The target is a Cupin type-2 domain-containing protein from Eumetazoa, or possibly one domain of it: MSKEINLQKWDKLNDGVLNDENMAKKLLLMGYHCTKYVFSPGTDFPDHTHNMSKMDAITSGKFLISMYGQQVIMEPGDIVEVPKNTVHNAHVVGSDNVTLFDSYQ

The starting design is a minibinder of 89 residues: MKRFRVKLVDDEGEHETPLGDLSWERERASDGSEFIFRLAGRVLSTRELDAYLFEEYGVTIETVELVSKDVLKVELSDGTALVIEELPQ

Folding the sequences together gives this model.
């Protein structure tokens, strides 16, 4: 059985208005501390892995994530789980900066 | 050896800073941070730099922005920012 990218959408009824403060709060409630980054269009993240599971979440821009031979384009409010030791890459697409919450436990 | 220029920026302009030897490299740290910093002979992840800034200056990192391939802007909790520019070789 092939794995699929686990993407969560923002749910304003439960999560509130979509903004940086509420994204950080949601990630913290999920058990994740985060660092907020801003990356410009065309920024590339070549294939890599990491030793711990992470949550990647954005509040602006469009962020192409490739994993399991599949791709998703993250939109503001999206959260993608990246399991440990899983090869993935990413790319800032579109014309807007990506605000990325790079999380850890 | 890469060279960097560091300025502290607030609403009045750009200023010199005691962090003038701070540098960065876009490299994933072992704790998952997107950047490695060097300061006073120490190698710090973004999270370790955050802890250092809190201990030494009472501020935390709000945002790390890669402004261009050569310029990193680290926005701080007091509304100031460190602008760290890699200089040409």
């Amino acid at each position: 059985m092939s794995k699929e990218i686990n993407l969560q959408k923002w749910d304003k009824l439960n999560d509130g208005v979509l903004n940086d403060e509420n994204m950080a709060k949601k990630l913290l409630l999920m058990g994740y501390h985060c660092t907020k980054y801003v990356f410009s269009p065309g920024t590339d993240f070549p294939d890599h892995t990491h030793n711990m599971s992470k949550m990647d979440a954005i509040t602006s821009g469009k962020f192409l994530i490739s994993m399991y031979g599949q791709q998703v384009i993250m939109e503001p409010g999206d959260i993608v789980e990246v399991p440990k030791n899983t090869v993935h890459n990413a790319h800032v697409v579109g014309s807007d900066n990506v605000t990325l919450f790079d999380s850890y436990q | 050896m890469k060279r960097f220029r560091v300025k502290l920026v607030d609403d009045e302009g750009e200023h010199e800073t005691p962090l003038g030897d701070l540098s960065w490299e876009r490299e994933r740290a072992s704790d998952g941070s997107e950047f490695i910093f060097r300061l006073a002979g120490r190698v710090l992840s973004t999270r370790e730099l955050d802890a250092y800034l809190f201990e030494e200056y009472g501020v935390t990192i709000e945002t790390v922005e890669l402004v261009s391939k050569d310029v990193l802007k680290v926005e701080l909790s007091d509304g100031t920012a460190l602008v760290i520019e890699e200089l040409p070789q």

The site centres on a target strand running from Thr35 to Phe39, which pairs with a binder strand through the backbones of Val64 and Leu66. The target's Tyr37, Phe39 and Phe45 offer an aromatic surface, met by binder residues Glu34, Phe35 and Thr46. The binder loop spanning positions 28 to 34 also faces a more polar part of the target, which includes His48, His50, Asn51 and Lys54. All structures and binding outcomes here are computational estimates, and none has been measured.

The first candidate has proline in place of Arg28 and is a better predicted binder than the start. Arginine hydrogen-bonds to the target's His48 but brings a positive charge close to its Lys54. Proline gives up the bond and still rests against the histidine. Binder Glu34 also changes partners, leaving target Tyr37 and Phe39 and bonding to His50. Relief of charge repulsion or a stiffer loop may explain the gain, and this candidate becomes the working design.

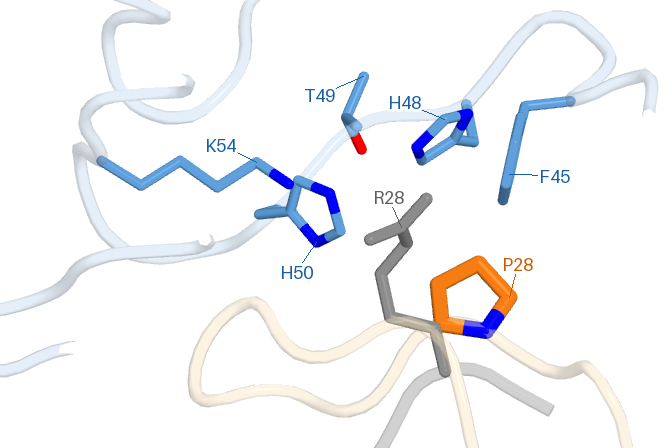
Proline in place of Arg28, with the old side chain in gray, the new one in orange and target residues including His48, His50 and Lys54 in blue. Throughout, dashed lines are the polar contacts of just the one model drawn; the text goes by what most predictions agree on, which may be fewer bonds.

With tyrosine in place of Pro28, predicted affinity is about the same. The larger ring reaches target His50 as well as His48, while binder Glu34 trades its hydrogen bond with His50 for contact with target Tyr37. These changes appear to cancel, and proline stays.

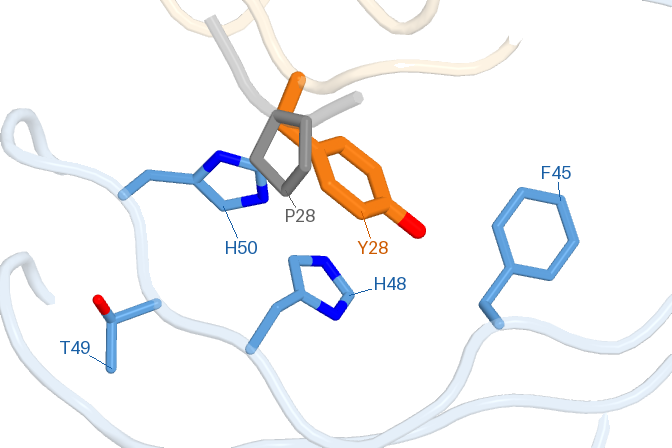
Tyrosine in place of Pro28, shown with the target's Phe45, His48 and His50.

Aspartate in place of Ser30 gives higher predicted affinity. Serine only grazes the target's Asn51 and Met52, whereas aspartate lies against Asn51 and hydrogen-bonds to it, including from backbone to backbone. The backbone of binder Gly32 also bonds to target Lys54. Asparagine's amide is a natural partner for a carboxylate, and the pairing plausibly anchors the loop. The mutation is carried forward.

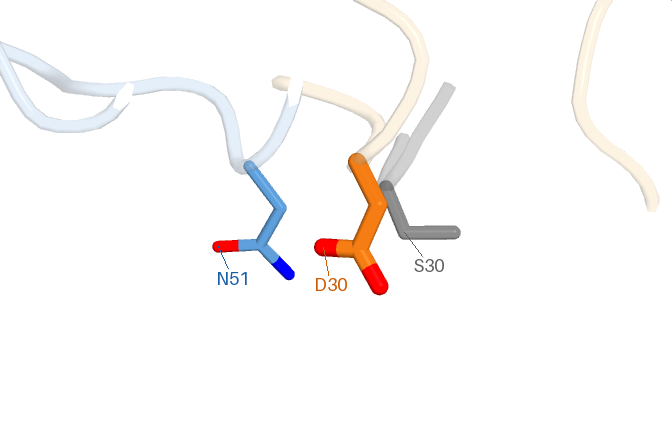
Aspartate in place of Ser30, beside the target's Asn51.

A candidate with arginine in place of Phe35 is a much poorer predicted binder. Phenylalanine extends from a binder strand to meet the rings of target Tyr37 and Phe39. With arginine, the complex cannot be modelled reliably, so there are no new contacts to inspect. A flexible, charged side chain is probably a poor substitute on this aromatic surface.

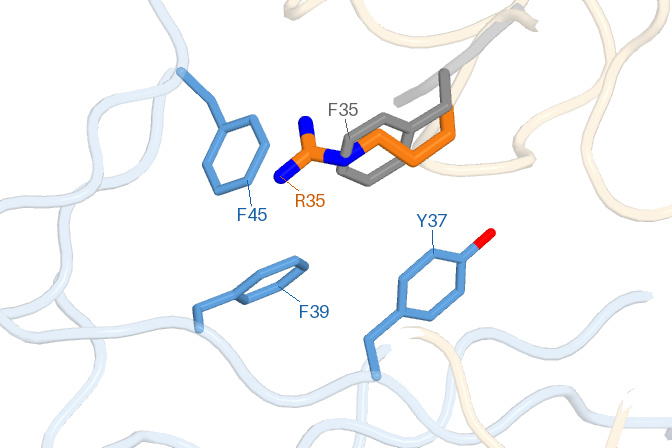
Arginine in place of Phe35, with the target's Tyr37, Phe39 and Phe45.

Predicted affinity is lower with tyrosine in place of Val64. The backbone pairing with target Lys36 and Val38 survives, as does contact with Tyr37, and the ring additionally reaches Thr35. However, binder Gly32 and Glu34 lose their hold on target Lys54 and His48, respectively. Extra bulk on the paired strand may shift the binder enough to loosen its loop.

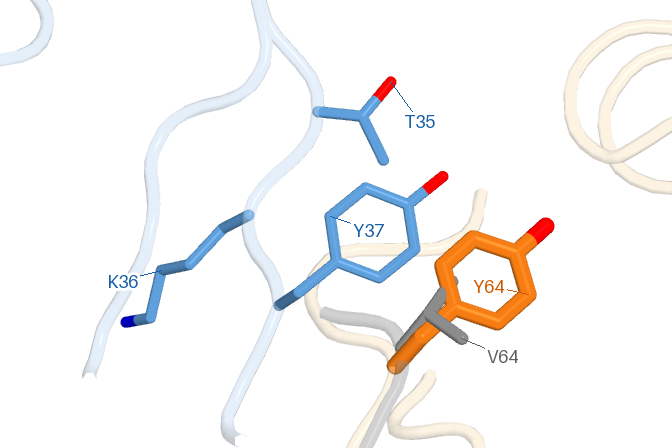
Tyrosine in place of Val64, alongside the target's Thr35, Lys36 and Tyr37.

Threonine in place of Glu65 leaves predicted affinity essentially unchanged. Both residues lean on the target's Val38, which suggests that this contact does not depend on a negative charge. The working design keeps glutamate.

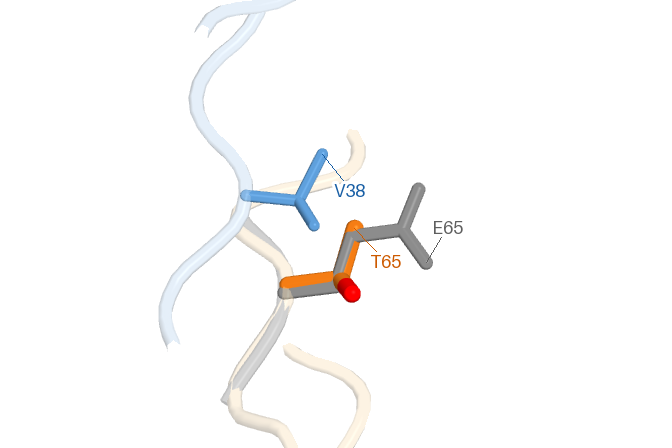
Threonine in place of Glu65, next to the target's Val38.

Glutamate in place of Val64 makes a far poorer predicted binder, for which no dependable bound arrangement emerges. Valine favors strand geometry and sets a small nonpolar surface against target Tyr37. Glutamate would probably bring a partly buried charge to that spot. Valine, preferred over both replacements, remains.

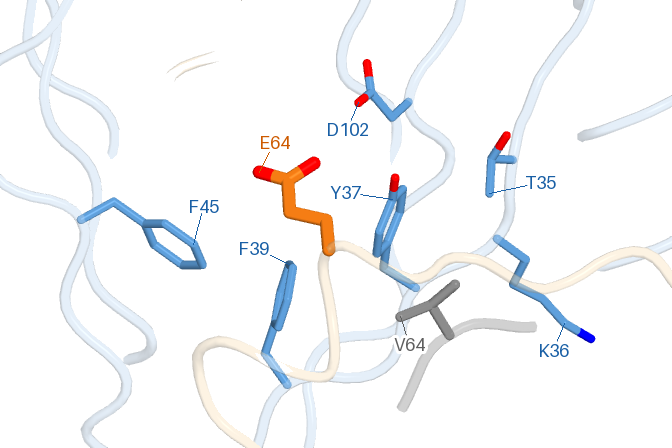
Glutamate in place of Val64, superimposed on the working design's pose near target Lys36, Tyr37 and Phe39.

Leucine in place of Thr46, on a binder helix, lowers predicted affinity. Threonine both touches target Tyr37 and hydrogen-bonds to it. Leucine touches Tyr37 and target Thr35 but has no hydroxyl for the bond. Although binder Arg47 gains a hydrogen bond to target Tyr104, the binder's Ala29 and Asp30 lose backbone bonds to the target's His50 and Asn51. The added nonpolar contact does not seem to repay these losses.

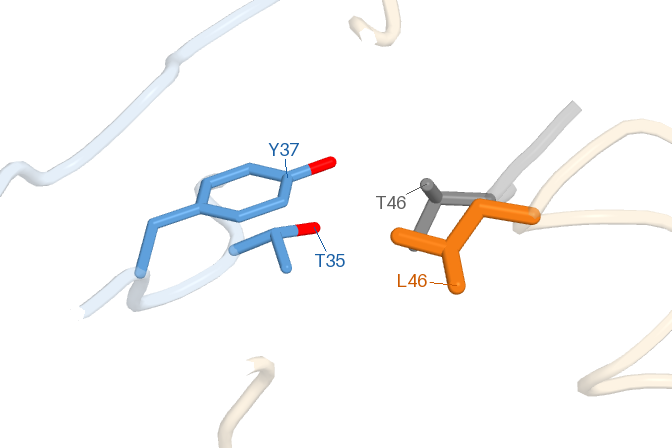
Leucine in place of Thr46, with the target's Thr35 and Tyr37.

With phenylalanine in place of Thr46, predicted affinity is much lower. The ring meets target Thr35 but retains neither the packing nor the hydrogen bond with Tyr37, and binder Gly32 lets go of target Lys54. It may be too large for the space that threonine occupies.

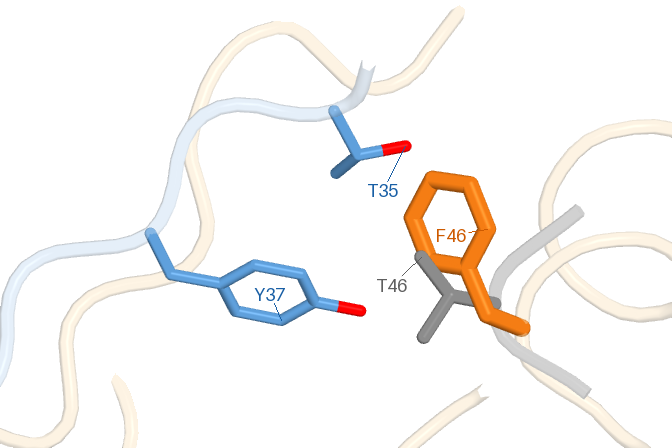
Phenylalanine in place of Thr46, near the target's Thr35 and Tyr37.

The candidate carrying tyrosine in place of Thr46 is also a far poorer predicted binder. It contacts target Thr35 and Tyr37, but its hydroxyl does not reproduce threonine's bond. Binder Arg47 again bonds to target Tyr104, while the binder loop loses hydrogen bonds to target His50 and Asn51. Taken together, the replacements suggest that position 46 needs a small side chain with a hydroxyl close to the backbone, and threonine is retained.

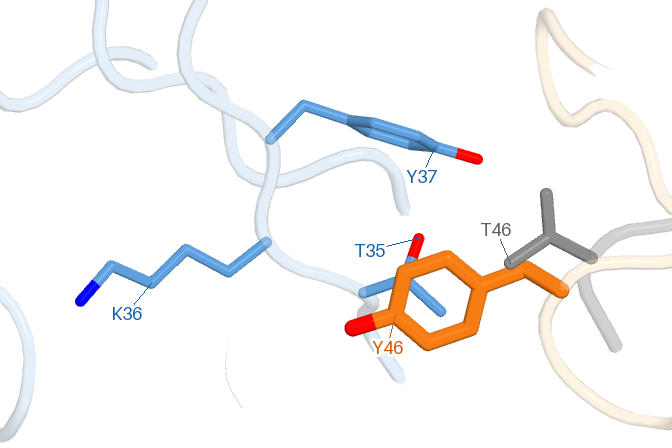
Tyrosine in place of Thr46, shown with target Thr35, Lys36 and Tyr37.

Tyrosine in place of Thr63 yields a poorer predicted binder. It keeps threonine's contact with target Lys36 and adds Val38, while binder Thr46 gains contact with target Thr35. The contacts do not explain the decline, and the mutation is dropped.

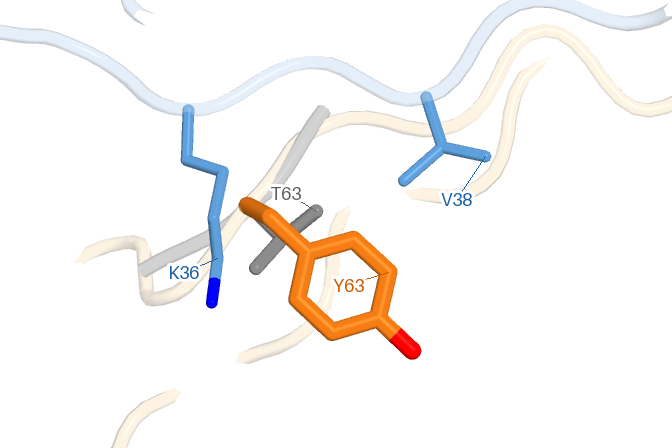
Tyrosine in place of Thr63, beside the target's Lys36 and Val38.

Leucine in place of Gly32 sharply lowers predicted affinity. Glycine's backbone hydrogen-bonds to target His50 and Lys54, whereas the leucine candidate cannot be placed on the target with any certainty. The loop may need a backbone conformation that glycine adopts easily, or it may lack room for a side chain.

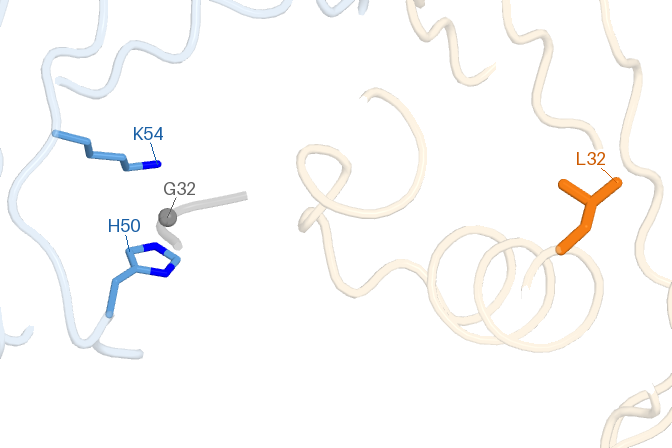
Leucine in place of Gly32, overlaid on the working design's pose with target His50 and Lys54.

Proline in place of Glu34 produces a better predicted binder. Glutamate forms a salt bridge with target Lys54, hydrogen-bonds to His48 and His50, and touches Phe45. Proline gives up those polar interactions and nestles against the target's Tyr37, Phe39 and Phe45. Binder Ala29 also loses its bond to target His50, and Asp30 some of its contact with target Asn51. A compact nonpolar ring on the aromatic surface is apparently worth more than polar bonds that compete with water. Pro34 joins the working design.

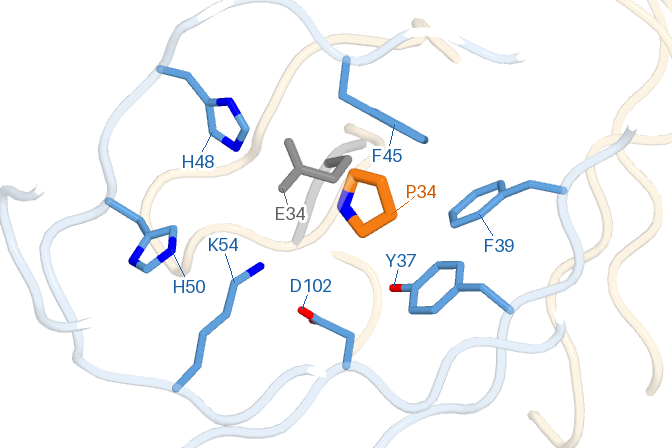
Proline in place of Glu34, among target residues including Tyr37, Phe39, Phe45 and Lys54.

Glutamate in place of Leu66 makes no appreciable difference to predicted affinity. Backbone pairing with target Val38 persists, and glutamate adds contact with Phe39 and Thr43 and hydrogen bonds to Ser40 and Thr43. Meanwhile, binder Arg26 loses its bond to the backbone of target Asp44. That loss, or the cost of removing water from a carboxylate, may offset the gains. Leucine stays.

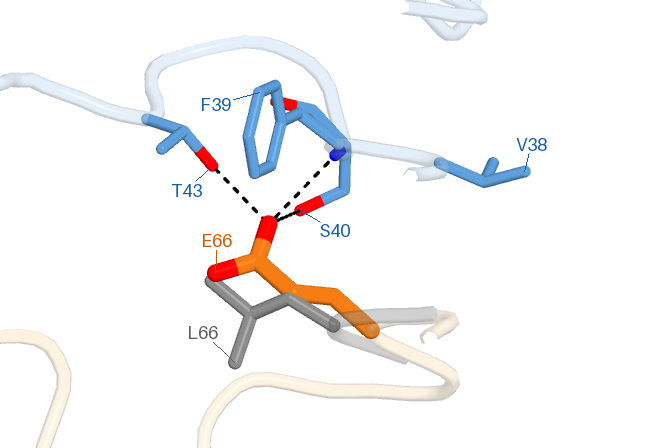
Glutamate in place of Leu66, with the target's Val38, Phe39, Ser40 and Thr43.

With aspartate in place of Phe35, the design is a poorer predicted binder. The short, charged side chain hardly reaches target Tyr37 and no longer meets Phe39. Binder Arg47 gains a salt bridge to target Asp102, and binder Glu62 pairs with target Lys36, but the binder's Arg26 and Leu66 lose bonds to the target backbone. As with arginine, the missing aromatic contact is the likely cause, and Phe35 is kept.

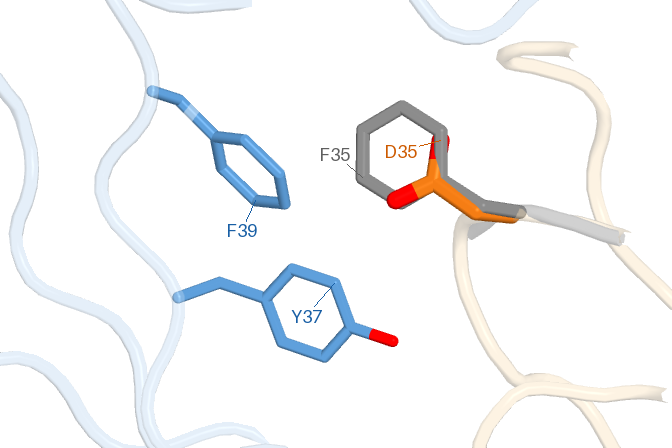
Aspartate in place of Phe35, near the target's Tyr37 and Phe39.

Valine in place of Thr63 gives a comparable predicted binder. The two side chains have similar branched shapes and both rest on target Lys36, so the hydroxyl seems dispensable here. Given the result with tyrosine, compactness may matter more than polarity. The working design is unchanged.

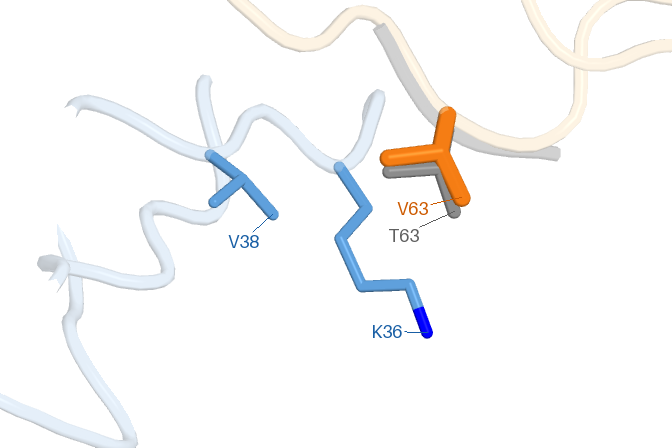
Valine in place of Thr63, alongside target Lys36 and Val38.

Glutamine in place of Arg26 raises predicted affinity. It preserves the hydrogen bond to the backbone of target Asp44 and adds contact with Phe45. The shorter, neutral side chain probably sits more comfortably at the edge of the aromatic surface. This mutation is adopted.

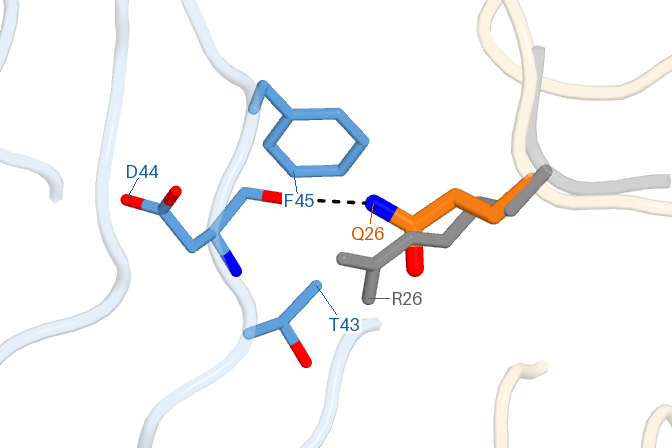
Glutamine in place of Arg26, with the target's Thr43, Asp44 and Phe45.

Methionine in place of Ser33 results in much lower predicted affinity. Serine only skims target Tyr37, Lys54 and Asp102, while methionine presses against Tyr37 and Asp102. Binder Glu62 gains backbone pairing with target Lys36, but binder Gln26 parts from target Asp44 and Phe45, and binder Pro28 from target His48. The longer side chain may wedge this side of the interface open, and serine is retained.

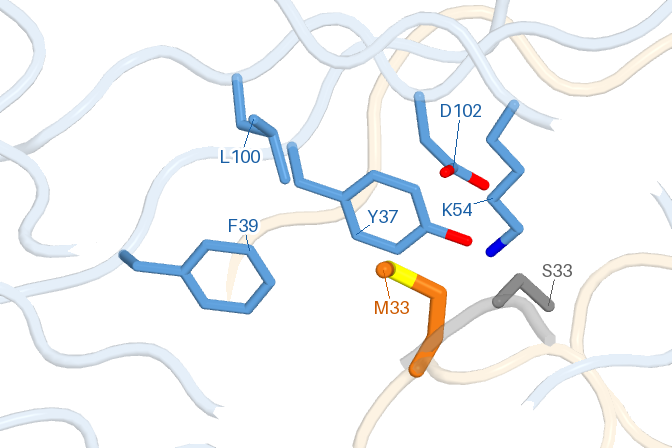
Methionine in place of Ser33, among target residues including Tyr37, Lys54 and Asp102.

The best design overall combines Gln26, Pro28, Asp30 and Pro34. It is a far better predicted binder than the start, and its interface is modelled with confidence. Its sequence is: MKRFRVKLVDDEGEHETPLGDLSWEQEPADDGSPFIFRLAGRVLSTRELDAYLFEEYGVTIETVELVSKDVLKVELSDGTALVIEELPQ

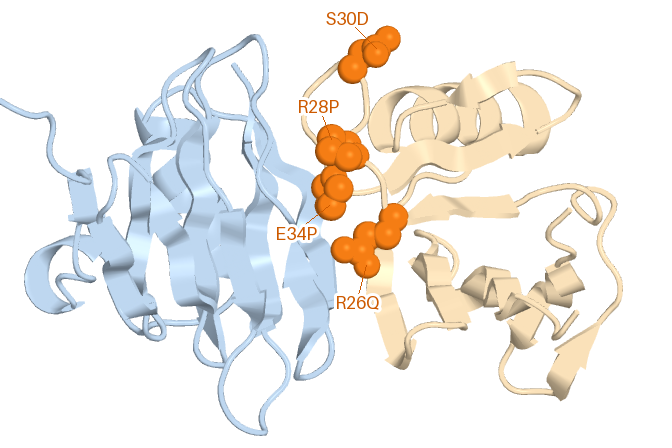
The whole final complex, with the target in pale blue, the binder in pale orange and the side chains that differ from the start as orange spheres.

Against this target, the predictions favor a binder that pairs with the exposed strand and covers the aromatic surface beside it. Binder positions 64 and 66 supply the backbone bonds to target Lys36, Val38 and Ser40. Valine suits position 64 and a compact branched residue suits 63, while 65 and 66 each tolerate the substitute tried. The target's Tyr37, Phe39 and Phe45 are best served by nonpolar rings, proline at binder position 34 and phenylalanine at 35. Around them, binder Thr46 hydrogen-bonds to target Tyr37, and the neutral Gln26 to the backbone of target Asp44.

In the binder loop, the predictions favor an uncharged residue at 28, glycine at 32 and a small side chain at 33. Aspartate is preferred to serine at 30, although its contacts with target Asn51 do not persist in the final model. The changes to avoid are charge at binder positions 35 and 64, and added bulk at 32, 33, 46, 63 and 64, where a larger side chain can make new contacts and still lower predicted affinity.